# A minibinder against dTDP-4-dehydrorhamnose 3,5-epimerase

Our target was dTDP-4-dehydrorhamnose 3,5-epimerase from Actinomycetes.

Target sequence: MRELGIGGAYLIEPKVFPDSRGLFLEVFSQPVFTEAVGHPMNVAQVNCSVSARGTIRGLHAIHLPGQARYVSCPNGAIRDIVVDIREGSPTYGEHVAVELGEDDRHALYLAEGLAHGFAPLTEQATVVYLCSNTWSPQSSFEVNPLDPDLDLPWPRDHEPVLSGKDRAAPSLKEAARLGILPSYADCQARYAELASGAPR

Starting binder: SNDNGLEMHIPVSGDPEMTAIVVGIVMEPVGIVKAKSVKGLKELIEKVKSMRDKAKDPDIKAMLQDIIDQLEGILKKVQ

Structure prediction before any mutation:
Amino acid sequence: MRELGIGGAYLIEPKVFPDSRGLFLEVFSQPVFTEAVGHPMNVAQVNCSVSARGTIRGLHAIHLPGQARYVSCPNGAIRDIVVDIREGSPTYGEHVAVELGEDDRHALYLAEGLAHGFAPLTEQATVVYLCSNTWSPQSSFEVNPLDPDLDLPWPRDHEPVLSGKDRAAPSLKEAARLGILPSYADCQARYAELASGAPR
Amino acid sequence: SNDNGLEMHIPVSGDPEMTAIVVGIVMEPVGIVKAKSVKGLKELIEKVKSMRDKAKDPDIKAMLQDIIDQLEGILKKVQ
């Protein structure tokens, strides 16, 4: 696992074992994850989505205690974007973009407090993600994926298709004014709690 | 709400065995990968029904039934 330019965002480059029937890979390894991140991942829920080219899903976030996500793309390819929305972070308002798909079998981990979105790069893409807690409407919020100040590198060959919630989401600046963003200090306390609370 | 895709949300309650089962099912190249393929989706549903019938743990049976119900809902949308 390799930490990206935003603390708490990791790229996973698994070993792939091809044979005459297809390929084998270890999708998630708790020992590898724990060594890199400093605590085990509790997997409360598994999500799967299938999206067509032109879709943008995100930016999605969960109020603290937050939701970590471990993201893979078993069919097709996506551009996945993580935005640092943690107020006071040294990388606040910055983003990282990675491509996940069949060609590399990479995965992306993002810690609690980070915002996440993706768009297909193929006609259809299947995305599977492990979630550290279950989703609820009361715990979730959105930041506008088309915020001109963020200037995120979405595919531009199609008019974007967004959900009503994503389209209506505030900009990062407005979300900060509304007081809905997590503080970096509170996120760091959450990470420390996870590291100290692991079963022995 | 108005996306071009299909979604599944499967609680696994922190159980590694349940997680591995769900990941194995959703990584399956039949059905979900071909979301508009009635045949592929039907084959996946029958595979998961077989897994449910063989499972001895009632919590795993209930999770597999939840997966079946969500897949059958998807099947109705593509038929």

Nothing here was measured in an experiment; the structures and binding effects are all computed predictions.

## The binder's strand and first helix

Step one paired D3W, in the binder's opening loop, with M8I, in its strand. I'd call D3W+M8I a heavy loser for predicted binding. The binder's Met8 had shared a backbone hydrogen bond with the target's Cys48, but the variant could not be placed reliably, so contacts couldn't explain the loss. The starting design remained the current lead.

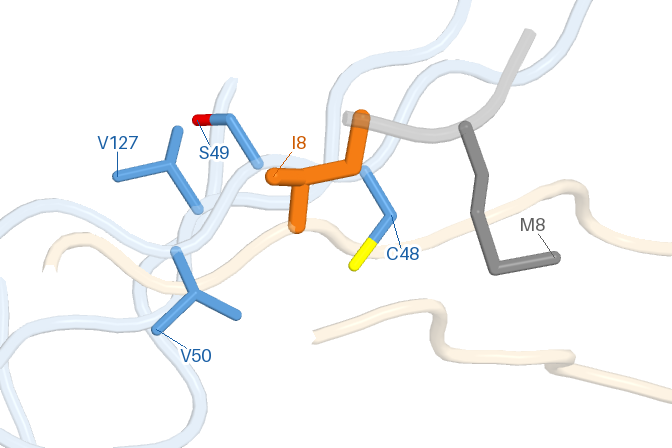
M8I, overlaid on the earlier pose near the target's Cys48 and Val50, with the old side chain gray, the new one orange and target residues blue. The close-ups each come from a single predicted structure, whose polar contacts are dashed; the description keeps to bonds found in a majority of the models.

Step two, D3E+V33Y, was expected to leave binding about the same. The binder's Glu3 only grazed the target's Ser163, and on the first helix Tyr33 rested against the target's Asn75, as valine had. The larger side chains apparently added little, and neither was kept.

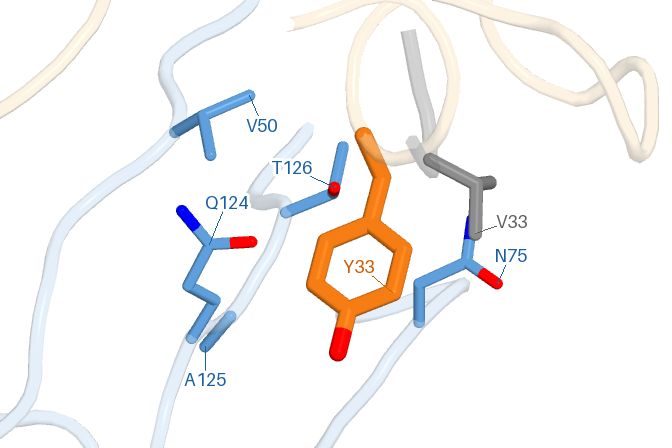
V33Y near the target's Val50, Asn75 and Thr126.

Here's the takeaway for step three, S13N+V22A: predicted binding improved greatly, making this the current lead. The contacts didn't show why. The binder's loop residue 13 kept its backbone bond to the target's Ala44, and helix residue 22 still met the target's Val46. Perhaps the smaller alanine let the helix settle more comfortably, but the replacements came together, so I couldn't credit either alone.

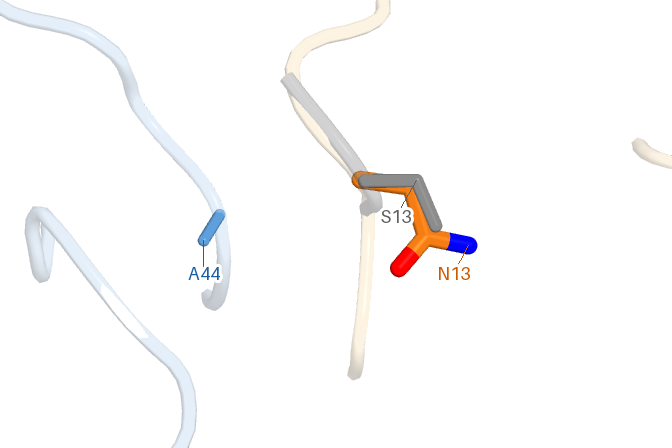
S13N beside the target's Ala44.

Step four was D15N+P29F, and I'd call it a big winner for predicted binding. In the binder's loop, Asn15 brushed the target's Val43 just as aspartate had. In the helix, Pro29 had made no lasting contact, whereas Phe29 lay against the target's Cys48. The binder's Val30 also gained the target's Pro74 and Thr126, and its Lys34 formed a salt bridge with the target's Glu102. Proline disrupts helices, so a hydrophobic residue with an ordinary backbone may have seated this whole stretch better. Both replacements were carried forward.

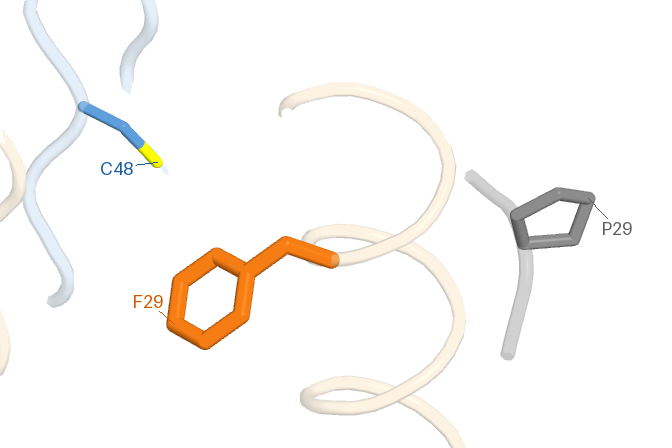
P29F beside the target's Cys48, with the old binder overlaid on the new pose.

## The strand pairing and its neighbours

In step five, adding V12L+K34H was predicted to weaken binding. The binder's loop residue Val12 had nestled against the target's Val43 through Val46. Leucine reached only Ala44 and Gln45 of that stretch, and binder residues 13 and 14 lost their backbone bonds to the target. His34 still touched the target's Asn75 but lacked the salt bridge, as suits a mostly uncharged side chain. Either change could have hurt, and the current lead stayed.

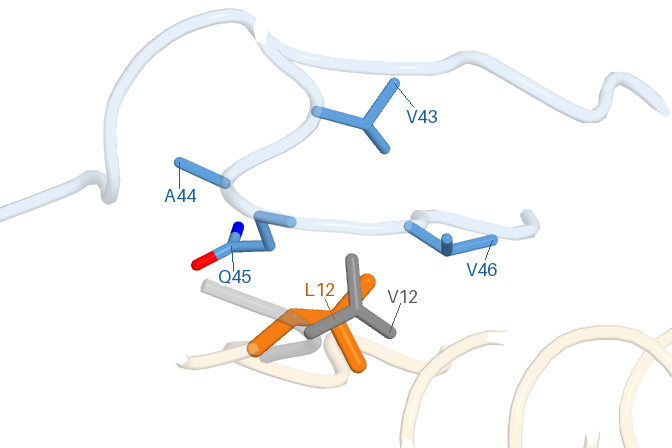
V12L alongside the target's Val43 through Val46.

The takeaway for step six, E7H+M8G, was that modelled binding deteriorated. In the binder's strand, Glu7 had touched the target's Ser49 and formed a salt bridge with its Arg57; histidine leaned on the target's Tyr129 instead. Gly8 kept its backbone bond, but the binder's His9 lost its hydrogen bond to the target's Asn47. I suspected the missing charge, glycine's flexibility, or both. The pair was dropped.

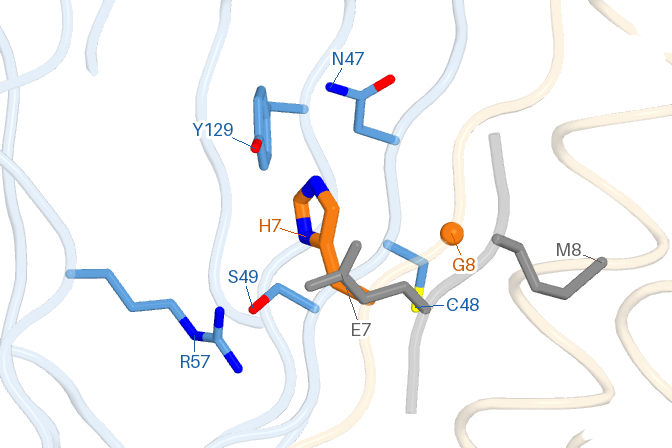
E7H+M8G near the target's Cys48, Ser49, Arg57 and Tyr129.

I'd call step seven, E7G+V30L, a loser for predicted binding. Glycine left the binder with no side chain at position 7 to offer the target's Arg57. On the helix, Leu30 traded the target's Pro74 for Cys48 while keeping Thr126. The lost salt bridge was a plausible cause, though the shifted packing could have contributed. Neither replacement was kept.

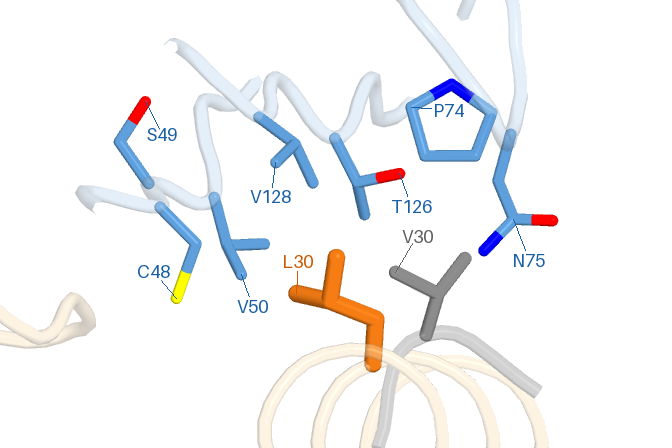
V30L among the target's Cys48, Pro74 and Thr126.

Adding E7K+I10M in step eight made computed binding weaker. The binder's Lys7 put a positive charge beside the target's Arg57, presumably turning attraction into repulsion. Further along the strand, Met10 kept the backbone bond to the target's Val46 and added side-chain contact there, but that didn't rescue the pair. The current lead stood.

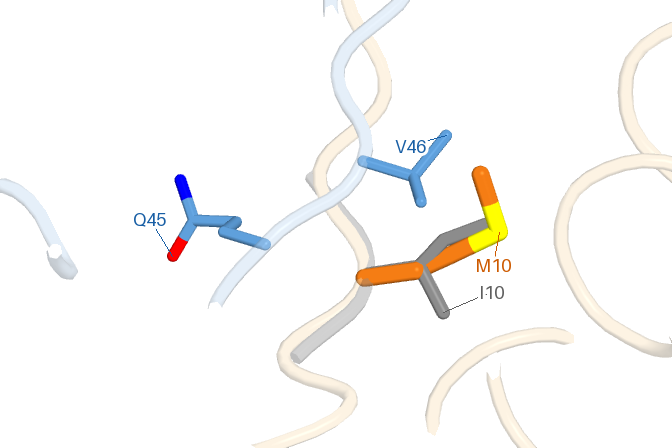
I10M beside the target's Gln45 and Val46.

Here's the takeaway for step nine, H9N+V12T: predicted binding held about steady. The binder's Asn9 still touched the target's Asn47, without histidine's hydrogen bond. Thr12 gave up valine's packing but kept the backbone bond to the target's Ala44 and hydrogen-bonded to the backbone of its Val43. Threonine is shaped much like valine, so polar contact may have stood in for hydrophobic contact. The current lead was unchanged.

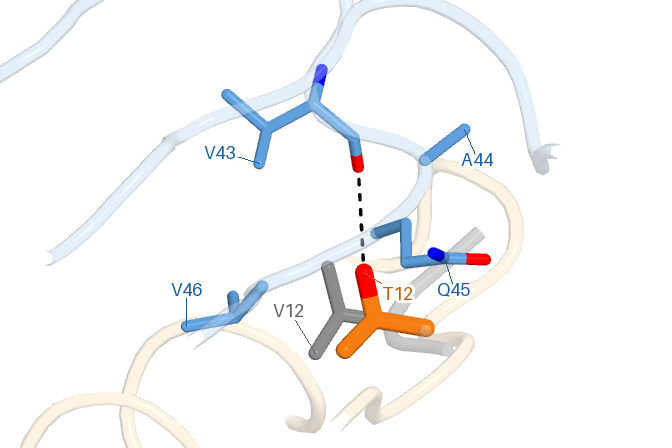
V12T alongside the target's Val43 through Val46.

Step ten was I10L+K34E, which I'd call a loser for modelled binding. The binder's Leu10 held the backbone bond and gained contact with the target's Val46. Its Glu34, however, faced the target's Glu102 with a like charge where the salt bridge had been. Repulsion seemed the likelier explanation, although position 10 was never changed alone. Both were set aside.

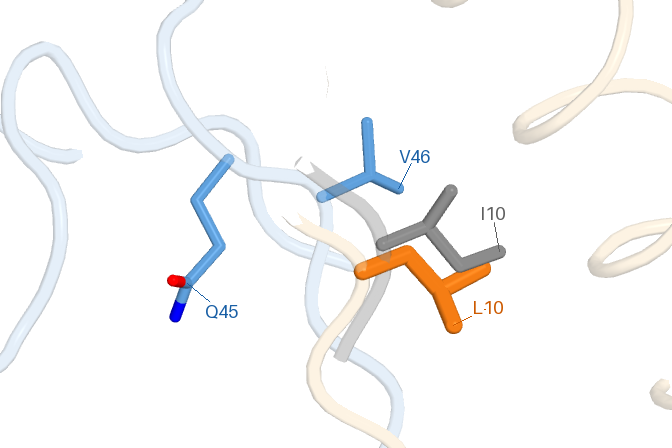
I10L beside the target's Gln45 and Val46.

## The loops flanking the strand

In step eleven, adding D3W+G14Y was predicted to tighten binding, and this became the current lead. The binder's Tyr14 kept glycine's backbone bond to the target's Val43, spread over the target's Asn42, Val43, Ala44 and Arg200, and hydrogen-bonded to the backbone of its Ser132. Trp3 only skimmed the target's Val50 and Gln124, yet nearby the binder's Asn4 gained a hydrogen bond to that glutamine, and its Gly5 a backbone bond to that valine. Either loop could have helped. With Trp3 tolerated here, M8I looked the likelier culprit in step one, though the surrounding sequence differed.

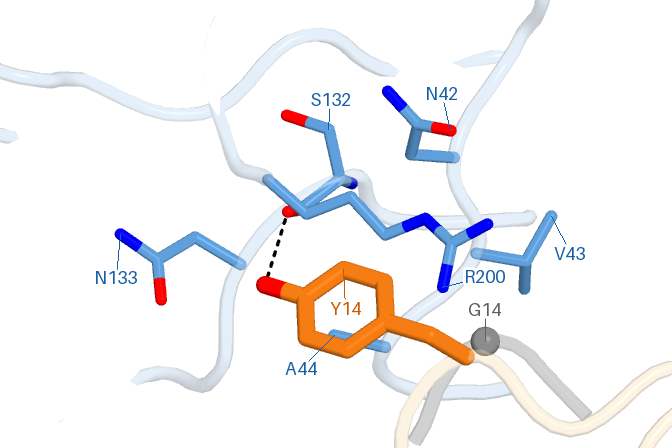
G14Y among the target's Asn42, Val43, Ser132 and Arg200.

The takeaway for step twelve, Y14G+G73A, was that computed binding hardly moved. The binder's Gly14 lost the tyrosine's side-chain contacts and kept the backbone bond, while Ala73 in the third helix, like the glycine before it, had no lasting contact with the target. So the ring may have mattered less than it appeared to, and Trp3 more. The current lead kept Tyr14 and Gly73.

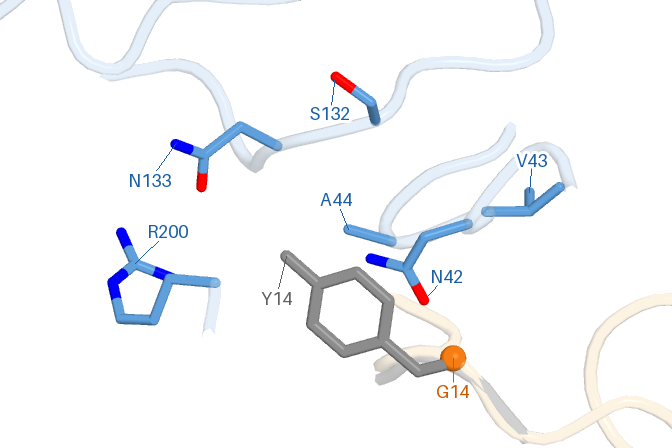
Y14G near the target's Asn42, Val43, Ser132 and Arg200.

I'd call step thirteen, M8T+N15L, neutral for predicted binding. The binder's Thr8 preserved the backbone bond to the target's Cys48, and Leu15, like asparagine, made only glancing contact with the target's Val43. Threonine branches near the backbone just as isoleucine does, so branching alone seemed unable to explain step one. Neither replacement was adopted.

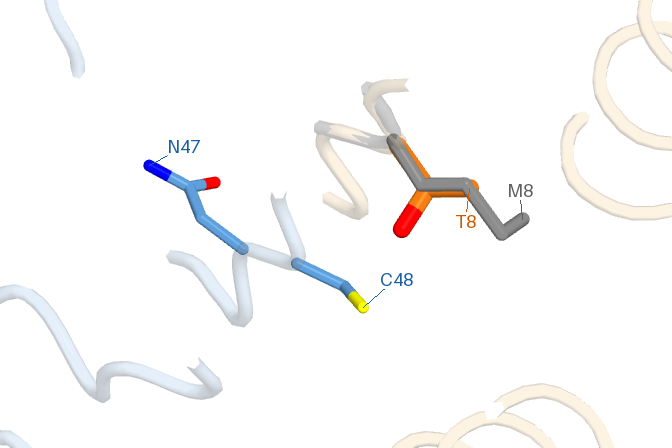
M8T beside the target's Asn47 and Cys48.

Adding W3H+V12Y in step fourteen made modelled binding far weaker. The binder's His3 lightly met the target's Arg57 and Ser163 instead of Val50 and Gln124, and the binder's Asn4 lost its hydrogen bond. Tyr12 touched the same target residues as valine, but binder residues 13 and 14 lost their backbone bonds, just as with Leu12. I inferred that bulk at position 12 pushed the loop out of place, though losing Trp3 may also have hurt. The current lead held.

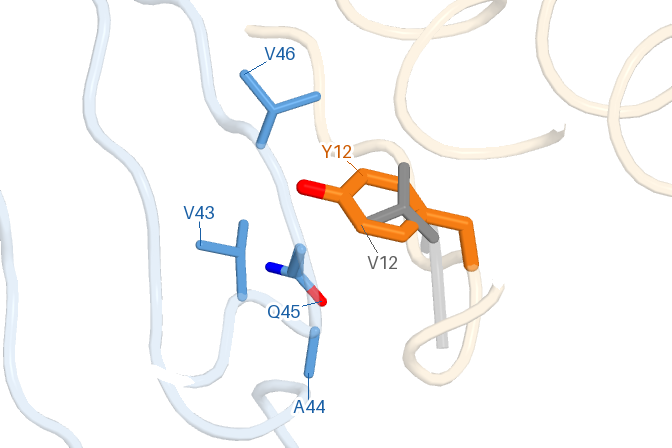
V12Y alongside the target's Val43 through Val46.

Here's the takeaway for step fifteen, Y14A+A22L: predicted binding deteriorated sharply, and the pair was dropped. The binder's Ala14 retained only the backbone bond. Leu22 still met the target's Val46, but the binder's Val12 and Val23 lost their hold on that residue. Since removing the tyrosine had been tolerated before, crowding by leucine seemed the better explanation, consistent with the earlier gain when residue 22 shrank.

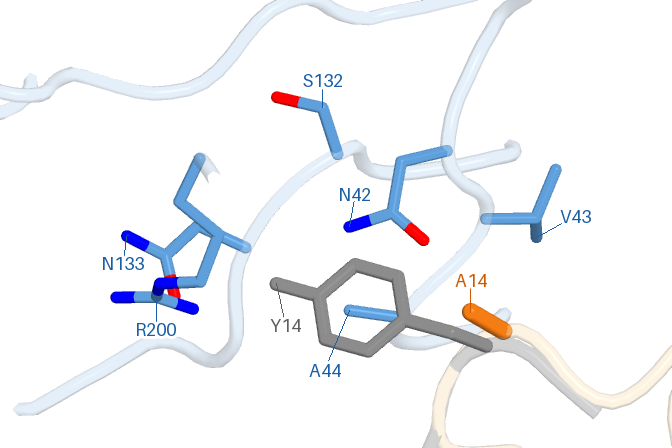
Y14A near the target's Asn42, Val43, Ser132 and Arg200.

## The whole interface

The best design came from step eleven and carried D3W+S13N+G14Y+D15N+V22A+P29F. Its predicted binding was far better than the start's, with a confidently modelled interface.

Final binder: SNWNGLEMHIPVNYNPEMTAIAVGIVMEFVGIVKAKSVKGLKELIEKVKSMRDKAKDPDIKAMLQDIIDQLEGILKKVQ

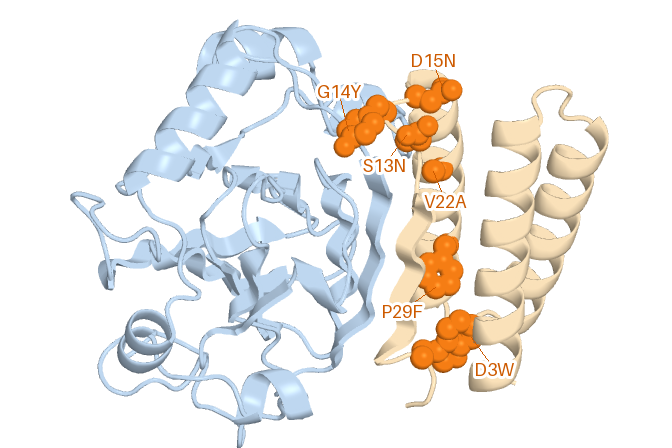
The final complex, with the target pale blue, the binder pale orange and side chains that differ from the start as orange spheres.

So what did this target want? The predictions favored a binder whose residues 5 to 14 paired, backbone to backbone, along the target's Val43 to Val50. They favored complementary charges, with the binder's Glu7 facing the target's Arg57 and its Lys34 facing the target's Glu102. And they favored a hydrophobic helix face, with small Ala22 at the target's Val46 and Phe29 at its Cys48.

In the binder's loops, position 12 suited a compact valine or threonine. Trp3 and Tyr14 helped as a pair, although the tyrosine appeared dispensable. Because replacements always came in pairs, these assignments remain inferences, but the predictions argued against bulk at binder positions 12 and 22, proline at 29, and removing or reversing the charges at 7 and 34.